Client: The target is glycine cleavage system H protein 1 from Pseudomonas aeruginosa, and the binder is a nanobody.

Target sequence: MSKLRFTTDHEWLRQDDDGLLTVGITAYAQDALGDVVFVQLPELGEHAAGSEVAVLESVKAASNILMPLDGEVVAINDALPDAPELVNQDPLGEAWFFRFRPADAGAWEKLLDQAAYDRLLNANADA

Starting nanobody: QVQLVESGGGLVQPGRSLRLSCAASGYDISLRAMAWYRQAPGKQRELVASIASSGSTYYADSVKGRFTISRDNGKNTVYLQMNSLKPEDTAVYYCNVLLSAYWGQGTQVTVSS

Structure prediction before any mutation:
């Protein structure tokens, strides 16, 4: 069973068997966006952490997805631009965005685990 | 260390205007959509307006035509111009980097005679 880790930008990351990380947005993030109508995915190749790698547009908002860690994007989910509603329907499964090879394998340890992410969500709700 | 600091709230009479500002530090907002939310006492926080990095805007139906969101990436700042204020607009207003955990502490807006 692959464990997920998270960013403060509501991305999930899954560590795959081939050393790649798969990235998507959390159920919280898709709910906050509302109905997604447009997805633009990254170019393959090197991306610095914090750079823009995707664009999401919904009926309520448009926002960028930032690269979570330094690394090389090696695959994108070609189904998403044709069916952006998958982001709402199956955000942790079919609506993965891209896969990348992290430049530093140790960077995985810096990400939020599920408990830390849950605490983050609870802290924001009680603002 | 990311900070979002809202300002410009206050007590005003119905029909008046206020302009809220959200100054960001430790984070470059130019690549992110920014949003204003509000929360009235006992209610859930609701999205009021958002502005994409491209400049595209969204408004909740309750504020369309009265509120204008804008951004100044050079000052790393987002604004909410609130015209024709109503008692129903009374709330704490929060700035947010959309799709992130970065929130301001909020600024109180009270619309009352």
């Amino acid at each position: 069973m692959s464990k997920l880790r998270f960013t403060t930008d509501h991305e999930w990351l899954r560590q795959d068997d081939d050393g790649l990380l798969t990235v998507g947005i959390t159920a919280y993030a898709q709910d906050a966006l509302g109905d997604v109508v447009f997805v633009q995915l990254p170019e393959l190749g090197e991306h610095a952490a914090g750079s823009e790698v995707a664009v999401l547009e919904s009926v309520k908002a448009a926002s960028n997805i930032l690269m979570p860690l330094d690394g090389e994007v090696v695959a994108i989910n070609d189904a998403l631009p044709d069916a952006p509603e998958l982001v709402n329907q199956d955000p942790l499964g079919e609506a993965w965005f891209f896969r990348f090879r992290p430049a530093d394998a140790g960077a995985w340890e810096k990400l939020l685990d599920q408990a830390a992410y849950d605490r983050l969500l609870n802290a924001n709700a009680d603002a | 260390q990311v900070q979002l600091v809202e300002s410009g709230g206050g007590l005003v009479q119905p029909g008046r205007s206020l302009r809220l500002s959200c100054a960001a530090s430790g984070y470059d907002i130019s690549l992110r959509a920014m949003a204003w939310y509000r929360q009235a006492p006992g209610k859930q926080r609701e999205l009021v307006a958002s502005i994409a990095s491209s400049g595209s805007t969204y408004y909740a139906d309750s504020v369309k035509g009265r509120f204008t969101i804008s951004r100044d990436n050079g000052k790393n700042t987002v604004y909410l111009q609130m015209n024709s204020l109503k008692p129903e607009d009374t709330a704490v207003y929060y700035c947010n980097v959309l799709l992130s955990a970065y929130w301001g502490q909020g600024t109180q807006v009270t619309v009352s005679s």

Where is the site?

Consultant: It takes in the target's T8 to H10, helical residues including A29 and L33, E52, the stretch from E57 to L66, and the C-terminal region around L120 and N124. Numbering runs sequentially along each chain, with no antibody scheme. Every structure and binding verdict here comes from computation, not measurement.

Client: Each trial builds on the template, the best design so far. What does S50D do in the nanobody's CDR2?

Consultant: It is predicted to be deleterious. Serine hydrogen-bonds to the backbone of target K60, whereas the aspartate variant has no reliable pose. A charged group may be hard to accommodate so close to the target's backbone.

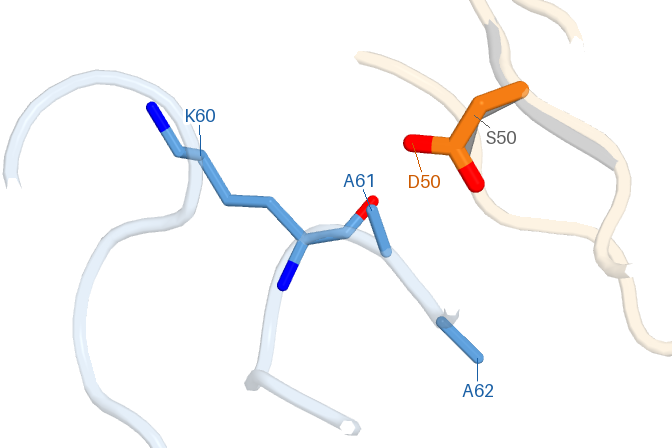
S50D is overlaid on the earlier pose near target K60, A61 and A62, with the old side chain gray, the new one orange and target residues blue. Throughout, dashed lines are the polar contacts of just the one model drawn; the discussion ignores those that don't recur across predictions.

Client: And A101E, in CDR3?

Consultant: This substitution is also predicted to be deleterious. Alanine rests against target T8 and L120 and shares a backbone hydrogen bond with T8. Glutamate leaves the placement uncertain, plausibly because it brings charge against a nonpolar leucine.

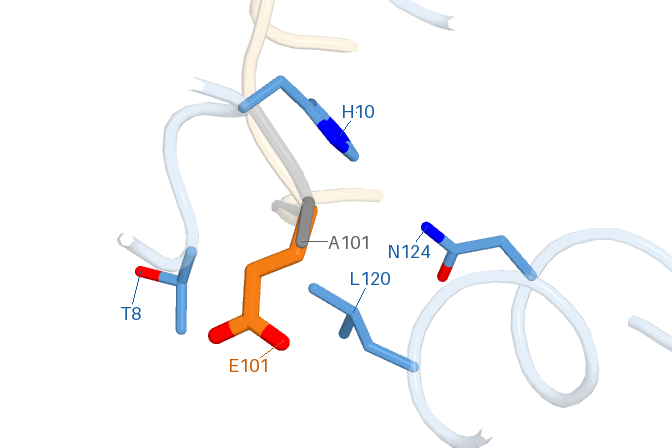
A101E is shown with target T8, H10, L120 and N124.

Client: How does Y58D fare in CDR2?

Consultant: The prediction is deleterious. The tyrosine lies against target V59 and K60, and no dependable pose emerges with aspartate. A nearby lysine might seem to invite an acid, but the ring's broad surface probably matters more.

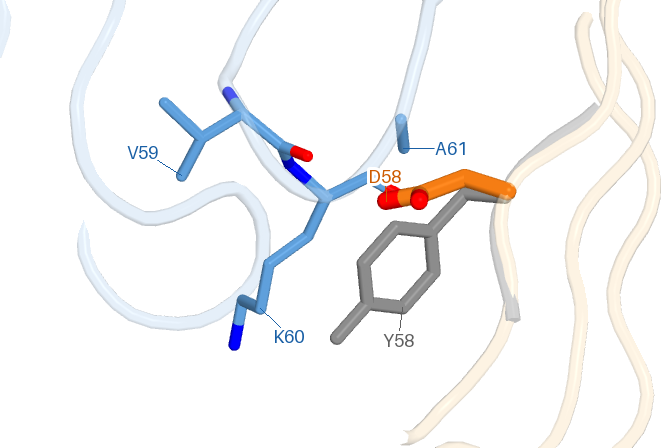
Y58D is overlaid on the earlier pose beside target V59, K60 and A61.

Client: What about A101V?

Consultant: It is predicted to be beneficial, and becomes the template. Valine keeps alanine's contacts with target T8 and L120, and its backbone adds a hydrogen bond to target N124, although binder S100 loses contact with target D9. A little more nonpolar bulk seems to seat the loop better.

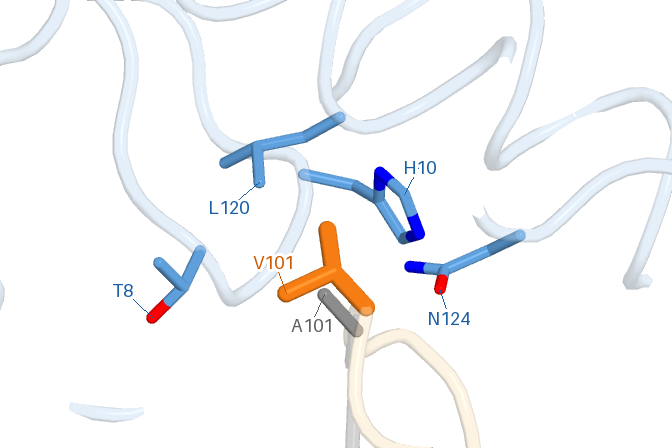
A101V is shown with target T8, H10, L120 and N124.

Client: What happens with L98I and L99F together in CDR3?

Consultant: The pair is predicted to be strongly deleterious. Binder L98 only grazes target A61, A62 and S63, while L99 nestles against target A29, L33 and S63. The variant cannot be placed with confidence. Branching near the backbone or a bulky ring could spoil the fit, but the effects cannot be separated.

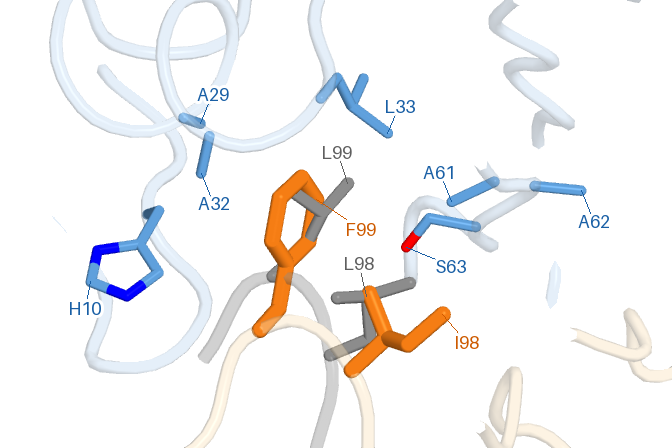
L98I and L99F are shown with target H10, A29, A32, L33 and A61 to S63.

Client: And S50Q?

Consultant: A strongly deleterious effect is predicted. In this template the serine just brushes target K60 and A61, yet glutamine leaves no trustworthy pose. Since both aspartate and uncharged glutamine lose out, limited room is a likelier explanation than charge alone.

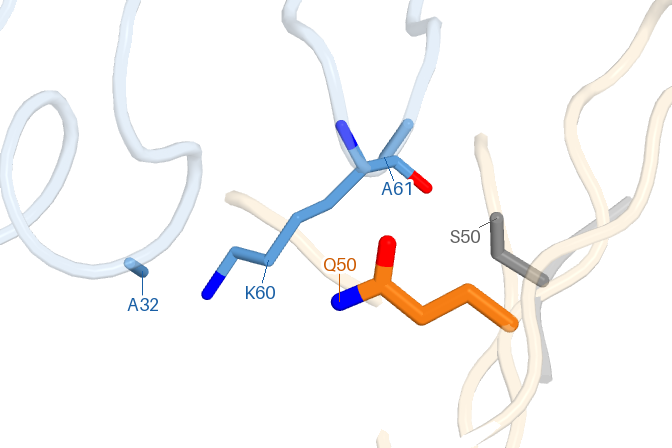
S50Q is shown with target A32, K60 and A61.

Client: How does V101T compare?

Consultant: It is predicted to be strongly deleterious. Valine contacts target T8 and L120, with backbone bonds to T8 and N124, while the threonine variant has no settled position. Threonine has nearly the same shape but trades a methyl for a hydroxyl, which suggests that this spot prefers nonpolar surface.

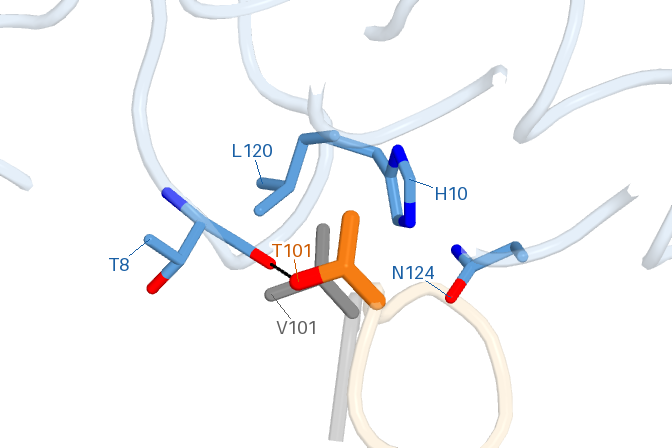
V101T is shown with target T8, H10, L120 and N124.

Client: What does Y58Q do?

Consultant: This one is predicted to be strongly deleterious too. Tyrosine leans on target K60, and the pose becomes unreliable with glutamine. A flexible amide, like aspartate before it, apparently cannot replace a flat ring against the lysine's hydrocarbon stem.

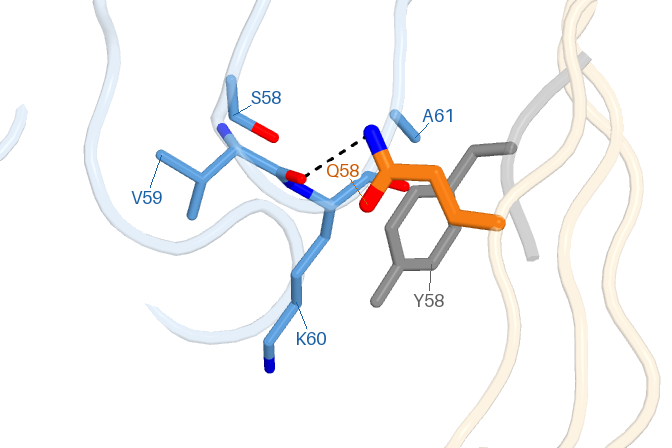
Y58Q is shown with target S58, V59, K60 and A61.

Client: And S53N, in CDR2?

Consultant: The substitution is predicted to be beneficial, so it joins A101V in the template. Serine hydrogen-bonds to target N64, whereas asparagine bonds to target E52. The longer side chain can donate a hydrogen bond to the carboxylate, which may be the better partner.

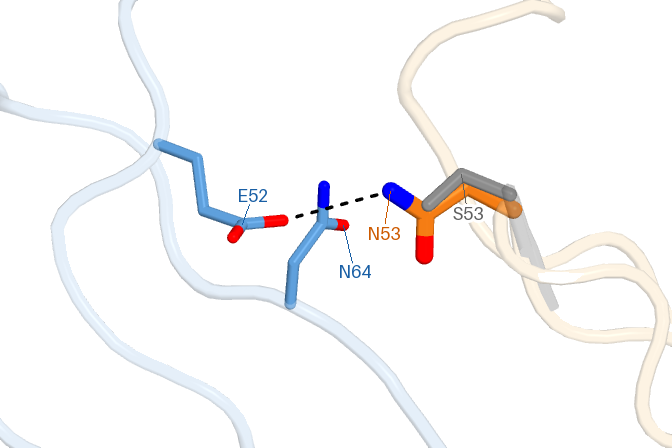
S53N is shown with target E52 and N64.

Client: What about V101P?

Consultant: Proline is predicted to be strongly deleterious, and gives no credible pose. Valine's backbone bonds to target T8 and N124. Proline is nonpolar too, but it lacks the backbone NH and restricts the loop's shape, so it probably disrupts that pairing.

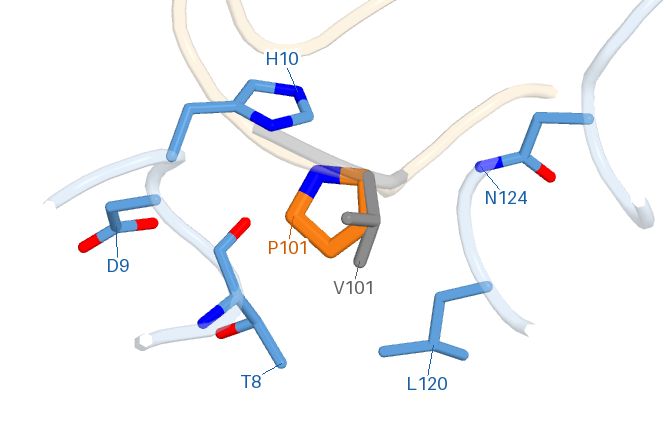
V101P is overlaid on the earlier pose among target T8, D9, H10, L120 and N124.

Client: Suppose A33E in CDR1 is combined with S50Q?

Consultant: Together they are predicted to be strongly deleterious. Binder A33 sits against target S63, and S50 lightly touches target K60 and A61. The variant's placement is uncertain. Glutamate may crowd the strand, but S50Q is already costly alone, so this says little about A33E.

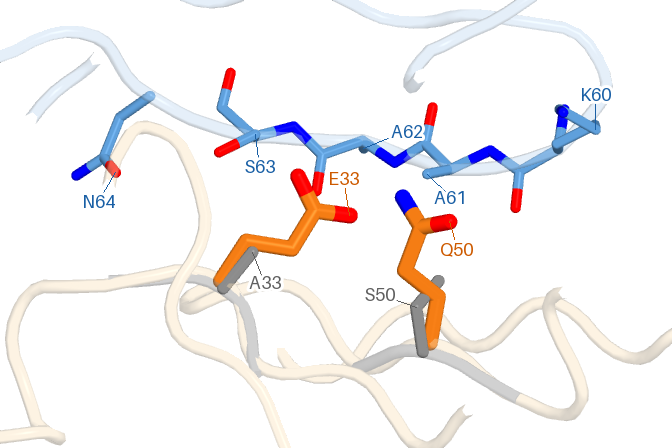
A33E and S50Q are overlaid on the earlier pose along target K60 to N64.

Client: How does R32A fare in CDR1?

Consultant: It is predicted to be strongly deleterious. Arginine forms a salt bridge with target D9, hydrogen-bonds to N64 and lies against L66. Alanine has neither the charge nor the reach, and no convincing pose remains. The arginine seems to tie these parts of the site together.

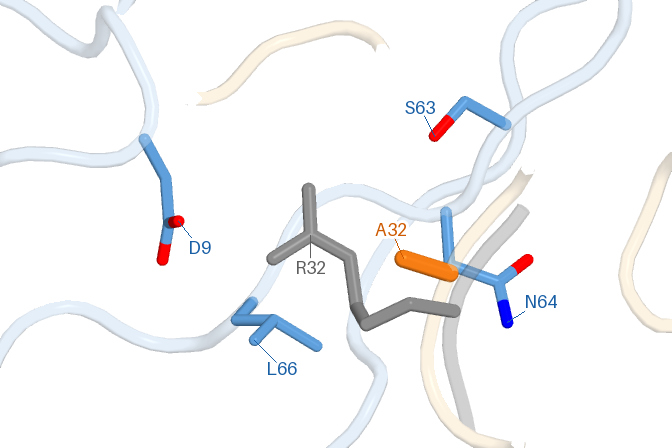
R32A is shown with target D9, S63, N64 and L66.

Client: And N53L?

Consultant: The predicted effect is strongly deleterious. Asparagine's hydrogen bond to target E52 is unavailable to a leucine side chain, and the pose becomes doubtful. Serine and asparagine both find partners here, so the position appears to need a polar group.

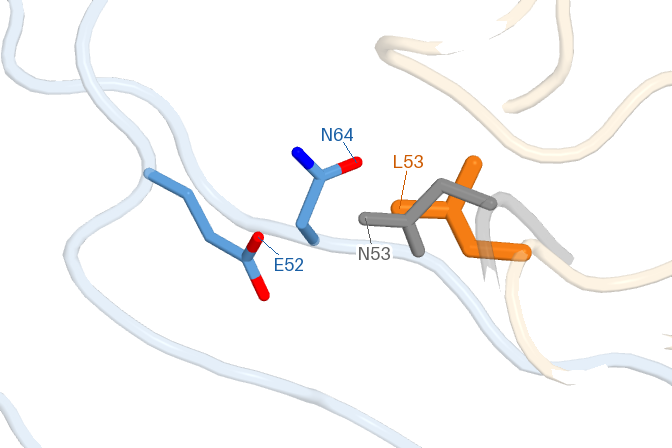
N53L is shown with target E52 and N64.

Client: What does L31F do in CDR1?

Consultant: It is predicted to be strongly deleterious. Phenylalanine keeps leucine's backbone hydrogen bond to target N64, but binder N53 loses its bond to target E52. The ring may disturb the neighbouring loop, with no new contact to compensate.

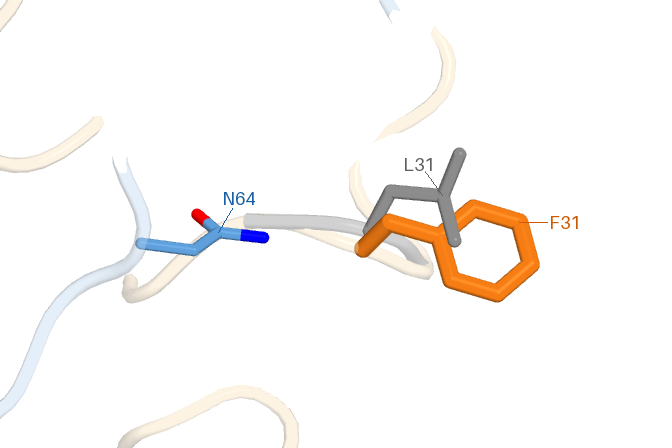
L31F is shown with target N64.

Client: What about Y102W in CDR3?

Consultant: That is predicted to be neutral, and the template keeps its tyrosine. Both rings rest against target T8, but only tyrosine hydrogen-bonds to it. That bond therefore seems dispensable, at least when a larger ring takes its place.

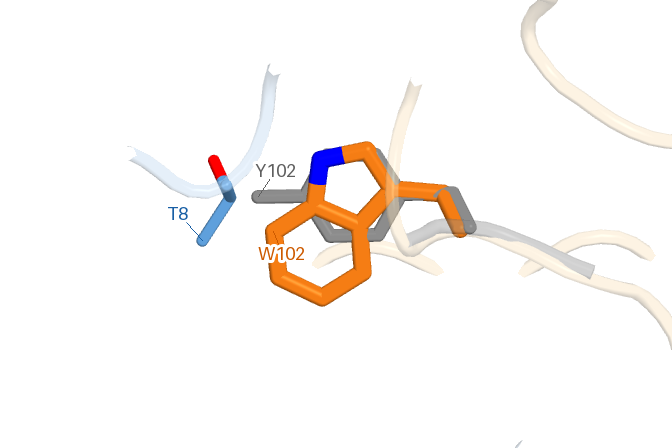
Y102W is shown with target T8.

Client: And Y58R with L98I?

Consultant: The combination is predicted to be strongly deleterious. Binder Y58 now hydrogen-bonds to target E57 and contacts E57, K60, A61 and A62, while arginine retains only K60 and A61. At binder position 98, leucine's contact with target S63 gives way to glancing touches on L33, A61 and S63. Binder S50 regains its bond to the target's K60 backbone, but looser packing at either substituted position could outweigh that.

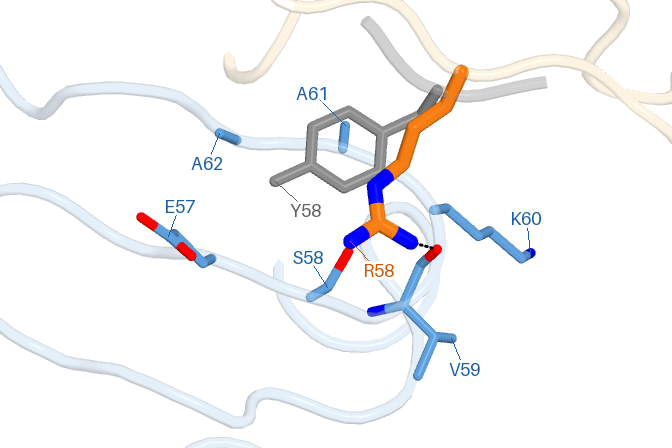
Y58R is shown with target E57 to A62.

Client: How does Y27R fare in CDR1?

Consultant: It is predicted to be strongly deleterious. Tyrosine has no steady target contact, and arginine gains a salt bridge with target D9, but binder R32 loses its hydrogen bond to target N64. The two arginines may compete around D9, so a new salt bridge need not be a net gain.

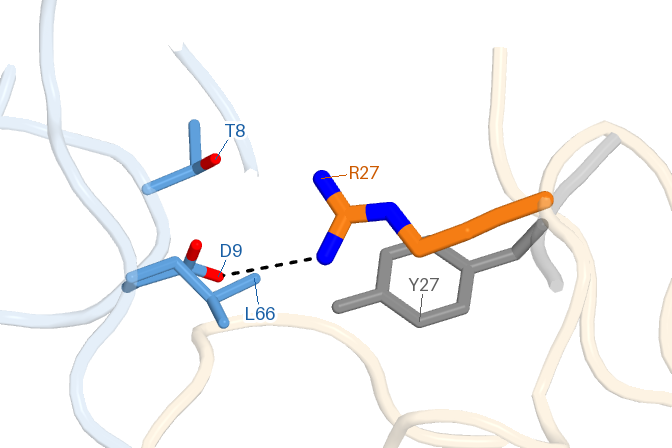
Y27R is shown with target T8, D9 and L66.

Client: What about L31R with L98F?

Consultant: The pair is predicted to be beneficial, and both enter the template. Arginine keeps the backbone bond to target N64. Phenylalanine extends leucine's contact with target S63 to L33 and A61, while binder L47 loses contact with target K60. Fuller coverage of that largely nonpolar patch is a plausible reason, but neither substitution is tested alone, so neither can take the credit.

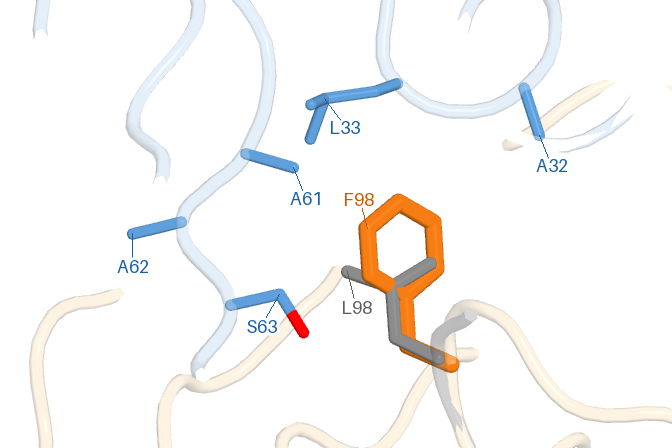
L98F is shown with target A32, L33, A61, A62 and S63.

Client: Which design comes out best overall?

Consultant: The one carrying L31R, S53N, L98F and A101V. It is predicted to bind far better than the starting nanobody, and its modelled interface is confident.

Final nanobody: QVQLVESGGGLVQPGRSLRLSCAASGYDISRRAMAWYRQAPGKQRELVASIANSGSTYYADSVKGRFTISRDNGKNTVYLQMNSLKPEDTAVYYCNVFLSVYWGQGTQVTVSS

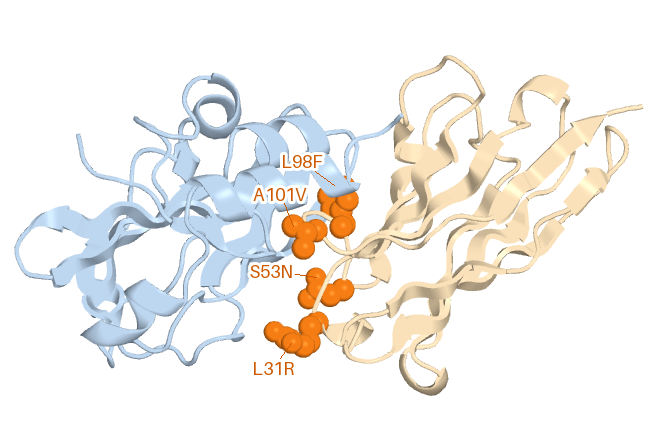
The final complex is shown with the target pale blue, the binder pale orange and the side chains that differ from the start as orange spheres.

Client: So what does this target want from a binder?

Consultant: In CDR3, the predictions favor a compact nonpolar residue at 101, with valine best among those tried, against target T8 and L120 and with its backbone free to hydrogen-bond. Binder F98 and L99 cover the patch around target L33, though support for F98 comes only alongside R31. Either tyrosine or tryptophan serves at binder position 102.

In CDR1 and CDR2, they favor R32 reaching target D9, N64 and L66, asparagine at 53 facing target E52, tyrosine at 58 lying across target K60 to A62, and a small serine at 50.

They disfavor polar residues or proline at binder position 101, larger side chains at 50, leucine at 53, phenylalanine at 31, and losing R32 or the ring at 58. They also argue against adding an arginine at 27, where a new salt bridge to target D9 comes at the cost of an existing hydrogen bond.